Student: The target is 2-amino-4-hydroxy-6-hydroxymethyldihydropteridine pyrophosphokinase from Prevotellaceae: MHKIILSVGTNFNCEQNAKLVKEKLTEEINEIRFSENLLTEPIGEIKSNGKFLNFLVYGSTEKGVEQLVSILKQIETQCGNTKFLRDEGKIAMDIDLLKYDNQRFHESDWTRDYIVKLMKHFDK

The starting nanobody, numbered sequentially along its chain, is: QLQLVESGGGLVQAGGSMRLSCAASGSIADAEWGWHRQAPGKQRELVAAIVIERAQYDDSVKGRFTISRDNTKNTVYLQMNSLKVEDTAVYYCAWTDLTDGTRVYWGQGTQVTVSS

Here is the predicted structure of the unmutated complex.
Amino acid sequence: MHKIILSVGTNFNCEQNAKLVKEKLTEEINEIRFSENLLTEPIGEIKSNGKFLNFLVYGSTEKGVEQLVSILKQIETQCGNTKFLRDEGKIAMDIDLLKYDNQRFHESDWTRDYIVKLMKHFDK
Amino acid sequence: QLQLVESGGGLVQAGGSMRLSCAASGSIADAEWGWHRQAPGKQRELVAAIVIERAQYDDSVKGRFTISRDNTKNTVYLQMNSLKVEDTAVYYCAWTDLTDGTRVYWGQGTQVTVSS
């Protein structure tokens, strides 16, 4: 079993997509826990489409990193993430692997205000 | 290589219905489909998109338009109900490959005119 932390974000159909992704992730991740939802201002390249709904996901998996990332990408697609939406700054679903055991990913994201705020509930 | 052919446009009175079709010359098994529109003097905008079984709609058409696809015919549809004069535009279908999302294929467009 490998401990994992995911970040989840959406700025389009947020309530419906957040509900769907939580259902999909619960099917794949053991001992899953969700942080509270947080509305945040977009960072950088997605400023034009309003606020994001963000939360973190904590749990465990027996899958390796590559297999886990592939499944997360499939879930993004199942939530309706498309190039057509992204080209208009609309993110139906964005799921990032932040931590796998002691290995960190997306290192620049760990200092963002919403990540720091939400991590206080899961940090050991 | 991939060709998209729209059909079904024309003149319709406000409150009416119309169905657009877009037939593809190739496989659509791992595809994202979109319907876009461009009204006179405006930028092209996304109306609806579908990937796998998940459809997403612009707020201006939600509840009135339905995107669907028939994989056996390599065809995507846009059912438009309760049409408004504001829906008048050239409608374009678009396709991109899930595995190679760098290219978007566009149809030539079909005119939809909604009269009061």

All structures and outcomes here are computed by a prediction model, not measured in an assay.

After Ala29Ser/Ile52Leu/Gly101Thr, how well does this binder bind?

Tutor: Better than before, the prediction says, so all three mutations carry forward. In CDR3, Thr101 rests against target Lys83, which glycine only grazed. In CDR2, Leu52 meets target Thr77 and Gln78 as isoleucine did, while CDR1 position 29 makes no lasting contact either way. The added packing may help, but no mutation is tested alone.

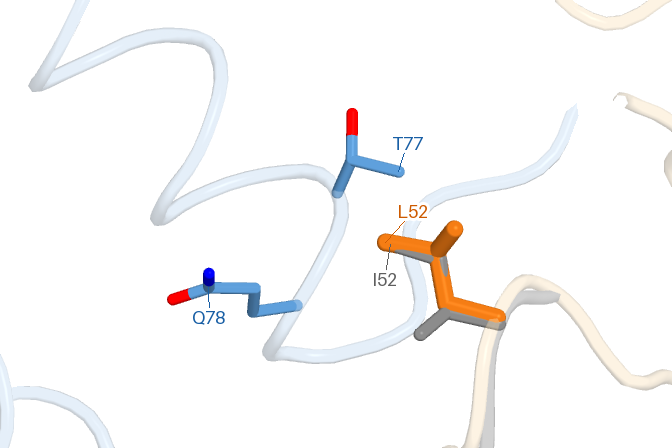
Ile52Leu beside target Thr77 and Gln78, with the old side chain gray, the new one orange and target residues blue. Dashes in these pictures mark polar contacts in a single prediction; a bond that most other predictions lack is treated as absent in the text.

Student: Would Ala49Met/Val51Ser/Val104Ala be a gain or a loss?

Tutor: A large predicted loss, with no reliable placement on the target. Beforehand, Ala49 touches target Phe84, Val51 covers target Thr77, Gly80 and Thr82, and Val104 meets target Lys83 and Phe84. Methionine may crowd the interface while the smaller replacements give up packing.

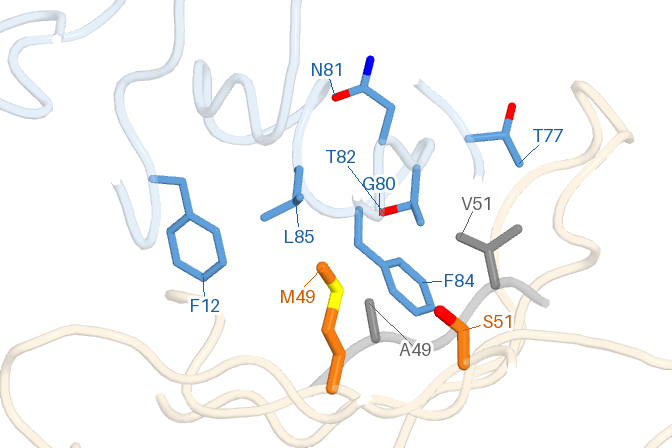
Ala49Met/Val51Ser near target Thr77, Gly80, Thr82 and Phe84.

Student: Does Arg54His compromise binding?

Tutor: No, it is predicted to match the best design so far, which keeps arginine. That long CDR2 side chain hydrogen bonds to target Asn17 and the Cys79 backbone and reaches Leu20. Histidine instead touches target Gln78 and bonds to its backbone, suggesting that arginine's reach is dispensable.

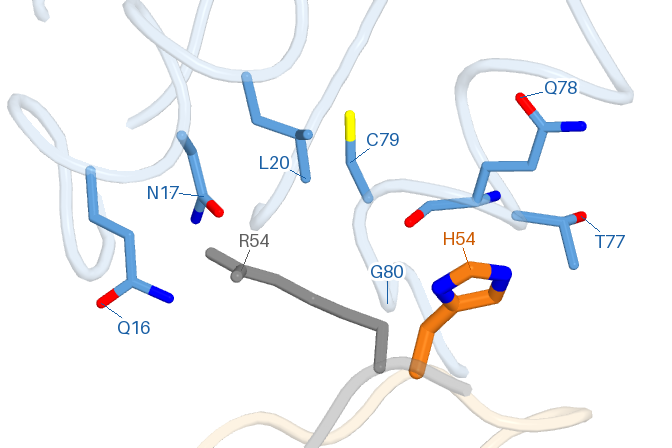
Arg54His with target Asn17, Leu20, Gln78 and Cys79.

Student: Were the binder to carry Gln56Leu/Trp95Arg/Thr101Gly, how would it fare?

Tutor: Likely far worse, and no convincing complex is predicted. Leucine cannot make the hydrogen bonds that CDR2's Gln56 forms with target Asn13, Asn17 and the Cys79 backbone. The other mutations may matter too: Trp95 hardly meets target Phe84 but could support CDR3, and Thr101 lies against target Lys83.

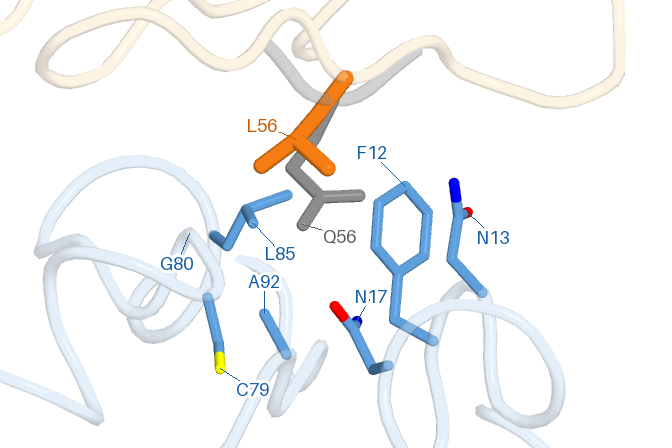
Gln56Leu with target Asn13, Asn17 and Cys79.

Student: Would Gln56Asn/Thr96Leu/Asp100Gly bind less well than the best design so far?

Tutor: Yes, less well in the model. The shorter Asn56 keeps the bond to target Asn13, loses Asn17, and switches its backbone partner from Cys79 to Gly80. In CDR3, position 96 trades target Phe84 for Lys83, which Thr101 stops touching. Position 100 has no stable contact either way.

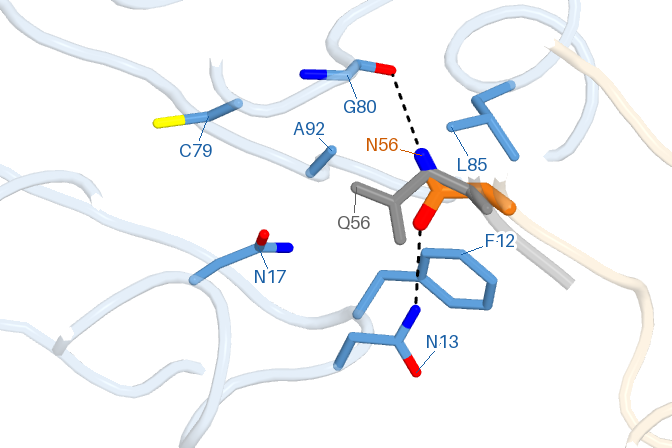
Gln56Asn with target Asn13, Asn17, Cys79 and Gly80.

Student: How well does it bind after Glu32Pro/Arg54Trp/Leu98Ile?

Tutor: Probably far less well, by a prediction that cannot settle on a bound structure. Proline would remove the hydrogen bond from CDR1's Glu32 to the target's Lys83 backbone, and tryptophan may fit poorly where Arg54 bonds. Isoleucine also reshapes the side chain facing target Thr77. Any of these could contribute.

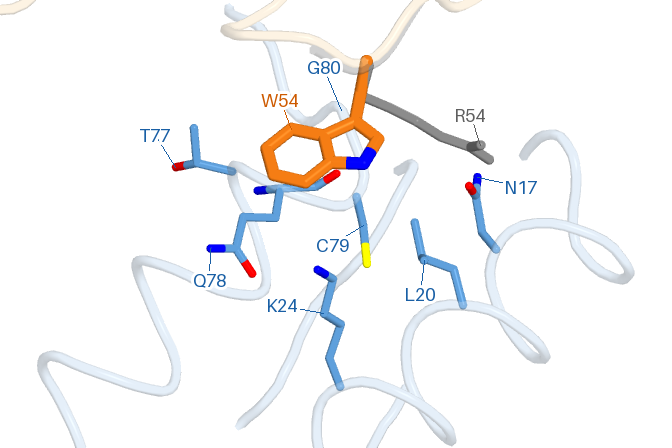
Arg54Trp, laid onto the earlier design's pose, near target Asn17, Leu20 and Gln78.

Student: Is Gln56Ser/Thr96Phe a gain or a loss?

Tutor: A predicted loss. Ser56 still touches target Phe12 and Leu85 but makes none of glutamine's hydrogen bonds. Phe96 meets target Lys83 as well as Phe84, while framework Leu46 loses its backbone bond to target Glu88. The added bulk apparently does not make up for the missing polar contacts.

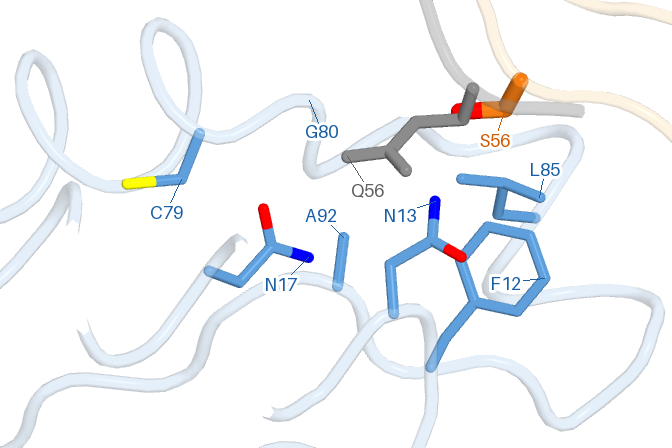
Gln56Ser with target Phe12, Asn13, Asn17 and Leu85.

Student: Does Arg54Asn compromise binding?

Tutor: No, it is a predicted improvement and carries forward. Asn54 gives up the bonds to target Asn17 and Cys79 for one to the Gln78 backbone, while staying against Gln78, Cys79 and Gly80. Binder Gln56 also shifts from target Phe12 to Gly80. A compact amide seems to suit this helix end better than a long, charged chain.

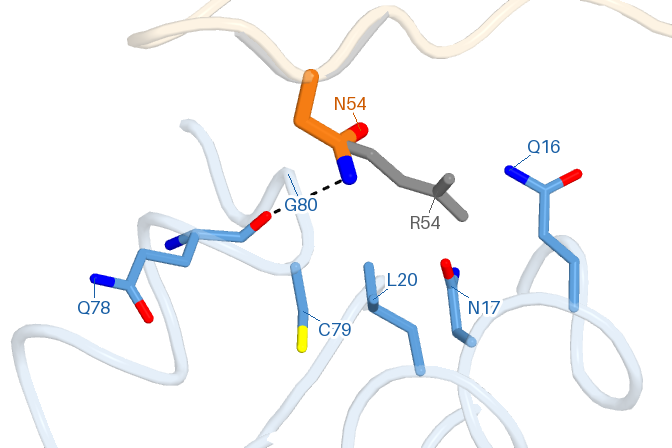
Arg54Asn with target Asn17, Gln78, Cys79 and Gly80.

Student: How would the binder fare with Ala49His?

Tutor: Likely worse, according to the model. Alanine only brushes target Thr82 and Phe84 here, whereas histidine reaches Gly80 and Leu85. Other contacts rearrange: binder Glu32 bonds to target Thr82 instead of Lys83, and binder Val51 and Leu52 lose some packing. The ring may gain its contacts by displacing better ones.

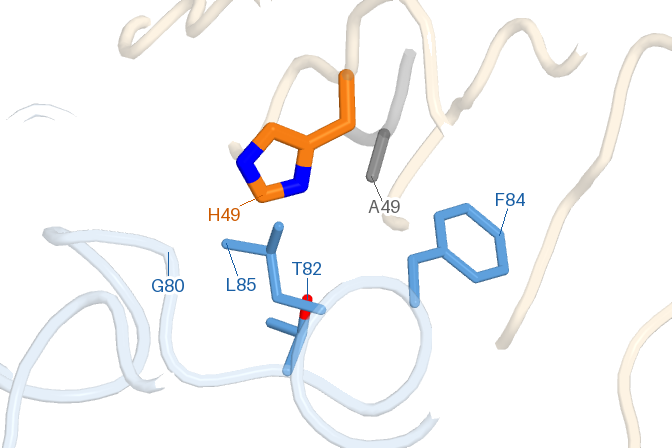
Ala49His with target Gly80, Thr82, Phe84 and Leu85.

Student: Would the Ala94Ile variant bind less well?

Tutor: Yes, it is expected to bind far less well. Either side chain touches target Phe84, but with isoleucine, binder His36 and Val104 both lose that ring. The larger residue probably pushes Phe84 out of a snug pocket.

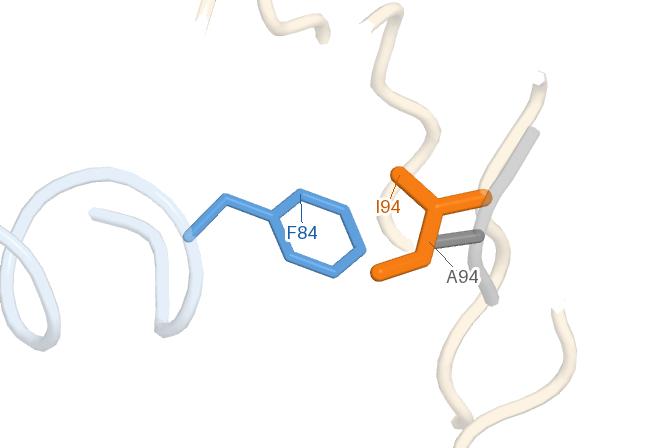
Ala94Ile beside target Phe84.

Student: After Asn54Arg/Thr96Val, how well does it bind?

Tutor: Less well than before, by prediction. Arg54 recovers its earlier bonds but undoes a favorable mutation. Val96, with a methyl in place of threonine's hydroxyl, adds contact with target Lys83, while binder Thr101 loses that contact and Val104 loses target Phe84. Valine's own share is unclear.

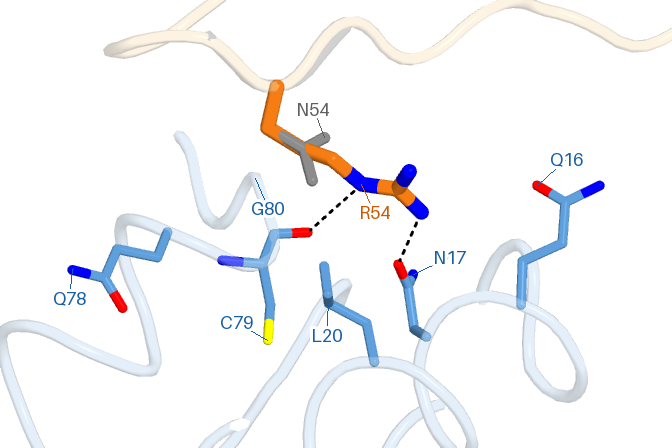
Asn54Arg with target Asn17, Leu20, Gln78 and Cys79.

Student: Would Gln56Leu/Tyr57Ser/Thr101Gly be a gain or a loss?

Tutor: A large computed loss, leaving no trustworthy bound structure. Tyr57 only skims target Phe12 and Asn13, so removing Gln56's hydrogen bonds is a plausible cause. However, both rounds with Gln56Leu also include Thr101Gly, so their effects cannot be separated.

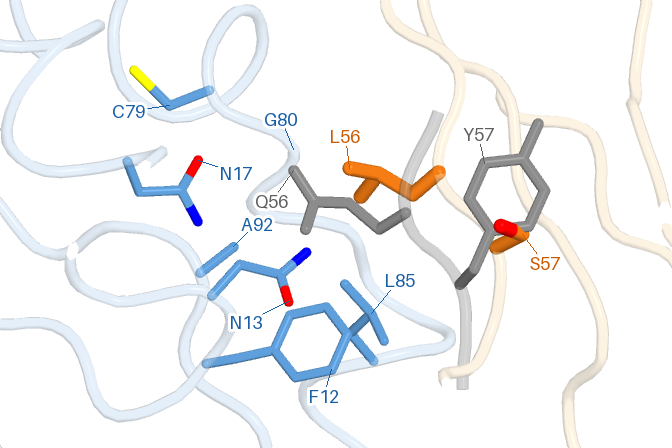
Gln56Leu/Tyr57Ser with target Phe12, Asn13, Asn17 and Cys79.

Student: Does Val51Thr/Ala94Val compromise binding?

Tutor: Yes, severely in the prediction, which fails to place the binder reliably. Threonine keeps Val51's shape but brings a hydroxyl toward target Thr77, Gly80 and Thr82. Val94 adds branching beside target Phe84. Given Ala94Ile, crowding there is a reasonable suspicion.

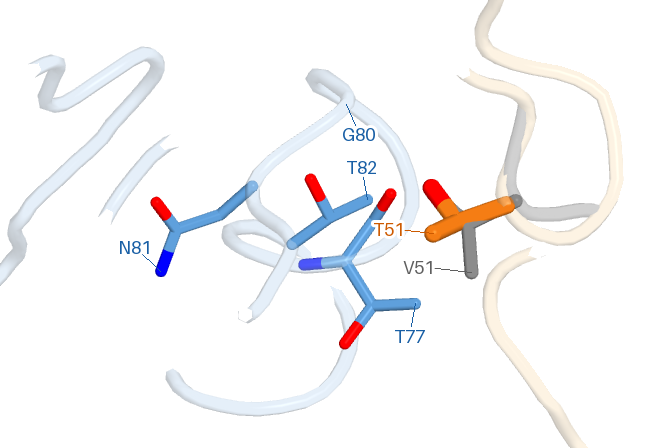
Val51Thr, laid onto the earlier design's pose, near target Thr77, Gly80 and Thr82.

Student: Were it to carry Asn54Arg/Thr101Pro/Thr102Asp, how would it fare?

Tutor: The model rates it worse than the best design so far. Arg54 again exchanges the bond to target Gln78 for bonds to Asn17 and Cys79. Pro101 only grazes target Lys83 and Arg86, and position 102, previously without a stable contact, just brushes Lys83. The return to arginine may explain some of the decline.

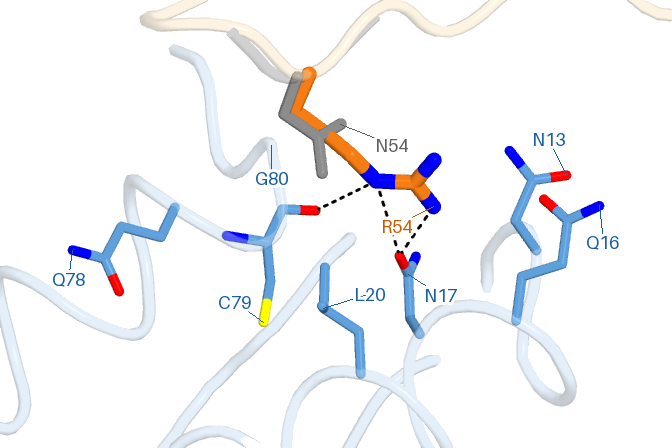
Asn54Arg with target Asn17, Gln78, Cys79 and Gly80.

Student: Would Asn54Arg/Thr101Gly bind less well?

Tutor: Yes, far less well as modelled. Arginine makes the same exchange of bonds, and glycine nearly lets go of target Lys83. Glycine might also loosen CDR3, but the contacts alone do not explain so large a drop.

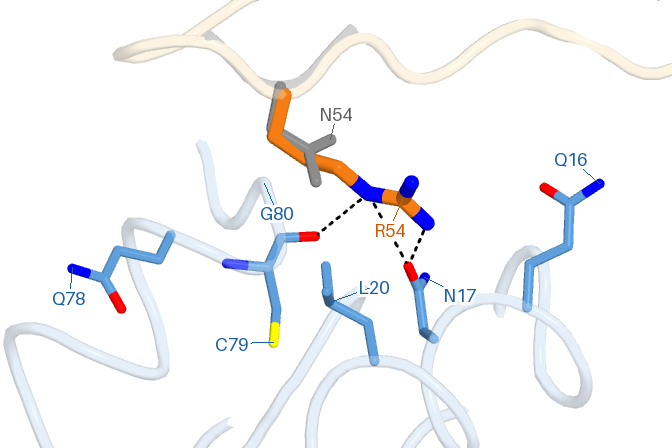
Asn54Arg with target Asn17, Leu20, Cys79 and Gly80.

Student: How well does it bind after Glu32Lys/Thr96Tyr?

Tutor: Probably far less well, with no credible complex predicted. Both original residues touch target Phe84, and Glu32 also bonds to the target's Lys83 backbone. Reversing the charge near that lysine could be costly, as could wedging tyrosine beside the ring.

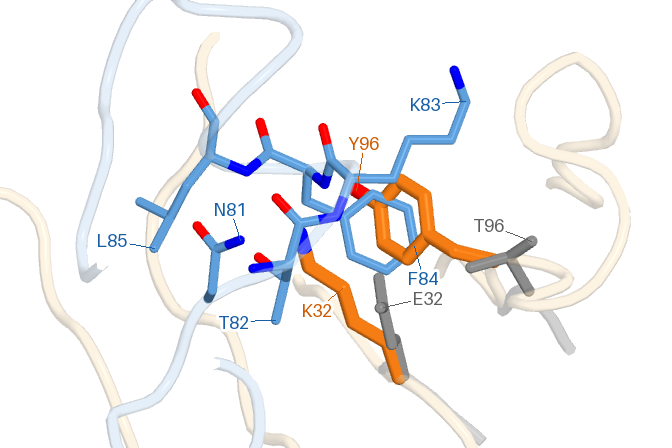
Glu32Lys/Thr96Tyr, laid onto the earlier design's pose, near target Thr82, Lys83 and Phe84.

Student: Is Asn54Phe/Thr96Val a gain or a loss?

Tutor: An expected loss. Phe54 touches target Gln78, but its ring cannot supply asparagine's hydrogen bond, and it leaves Cys79 and Gly80. Val96 again picks up target Lys83 as binder Thr101 loses it. Either mutation could be responsible.

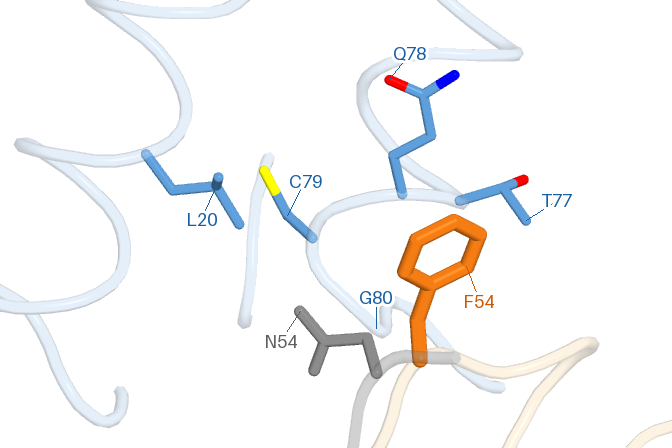
Asn54Phe with target Gln78, Cys79 and Gly80.

Student: Does Val51Asn/Thr101Asp compromise binding?

Tutor: No, predicted binding improves, and both mutations carry forward. Where valine offered only packing, Asn51 hydrogen bonds to the target backbone at Thr77 and Asn81. Binder Glu53 takes over from Leu52 against target Thr77 and Gln78. Asp101 scarcely touches target Lys83, though their opposite charges may attract. The new bonds are a plausible explanation, but neither mutation is isolated.

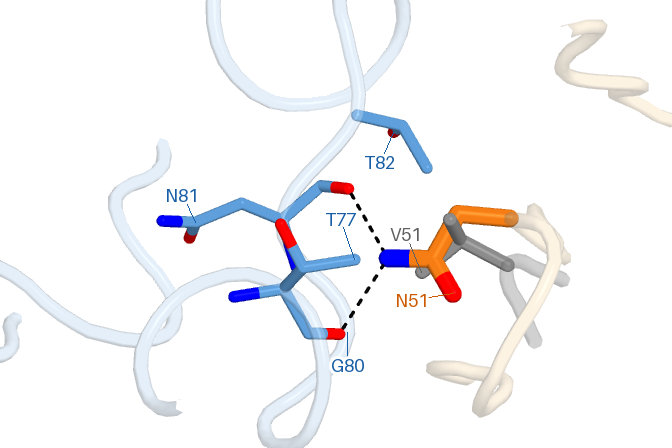
Val51Asn with target Thr77, Gly80, Asn81 and Thr82.

Student: How would it fare with Ala49Ser/Ile50Leu/Thr96Ala?

Tutor: Likely on par, the model suggests, so these are not kept. Ser49 gains a hydrogen bond to target Thr82 but leaves Phe84, as does binder Glu32. Position 50 still only skims target Thr82, and Ala96 keeps target Phe84 while losing Lys83. The gains and losses may cancel.

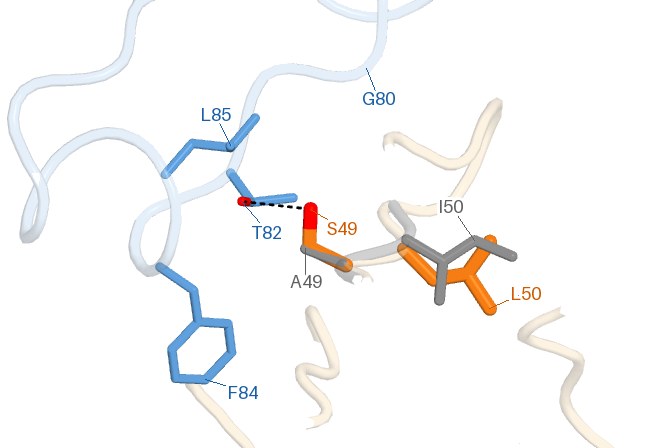
Ala49Ser/Ile50Leu with target Gly80, Thr82, Phe84 and Leu85.

Student: Which design is best overall?

Tutor: The one carrying Ala29Ser/Val51Asn/Ile52Leu/Arg54Asn/Gly101Asp, which has a confidently modelled interface and is predicted to bind far better than the start: QLQLVESGGGLVQAGGSMRLSCAASGSISDAEWGWHRQAPGKQRELVAAINLENAQYDDSVKGRFTISRDNTKNTVYLQMNSLKVEDTAVYYCAWTDLTDDTRVYWGQGTQVTVSS

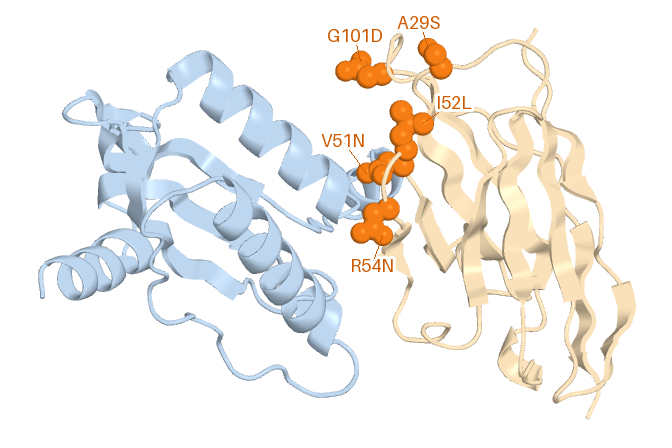
The whole final complex, with the target pale blue, the binder pale orange and side chains that differ from the start as orange spheres.

Student: What does this target want from a binder?

Tutor: The predictions favor neutral amides in CDR2, facing the target backbone from Thr77 to Asn81. Asn54 has the most direct support, while Asn51 comes with a partner mutation. Gln56 bridges that backbone to target Asn13 and Asn17, and every variant replacing it fares worse, though always with other mutations present.

They also favor a close fit around target Phe84, formed by binder Glu32, His36, Leu46, Ala49, Ala94, Thr96 and Val104. Small side chains suit this pocket: alanine at 94, alanine or serine at 49, and threonine or alanine at 96. At binder position 101, threonine and aspartate both appear in improved designs.

The clearest thing to avoid is extra bulk at 49 or 94. On evidence from combined mutations, the predictions also disfavor large hydrophobic residues at 54 or 96, proline or lysine at 32, and glycine at 101.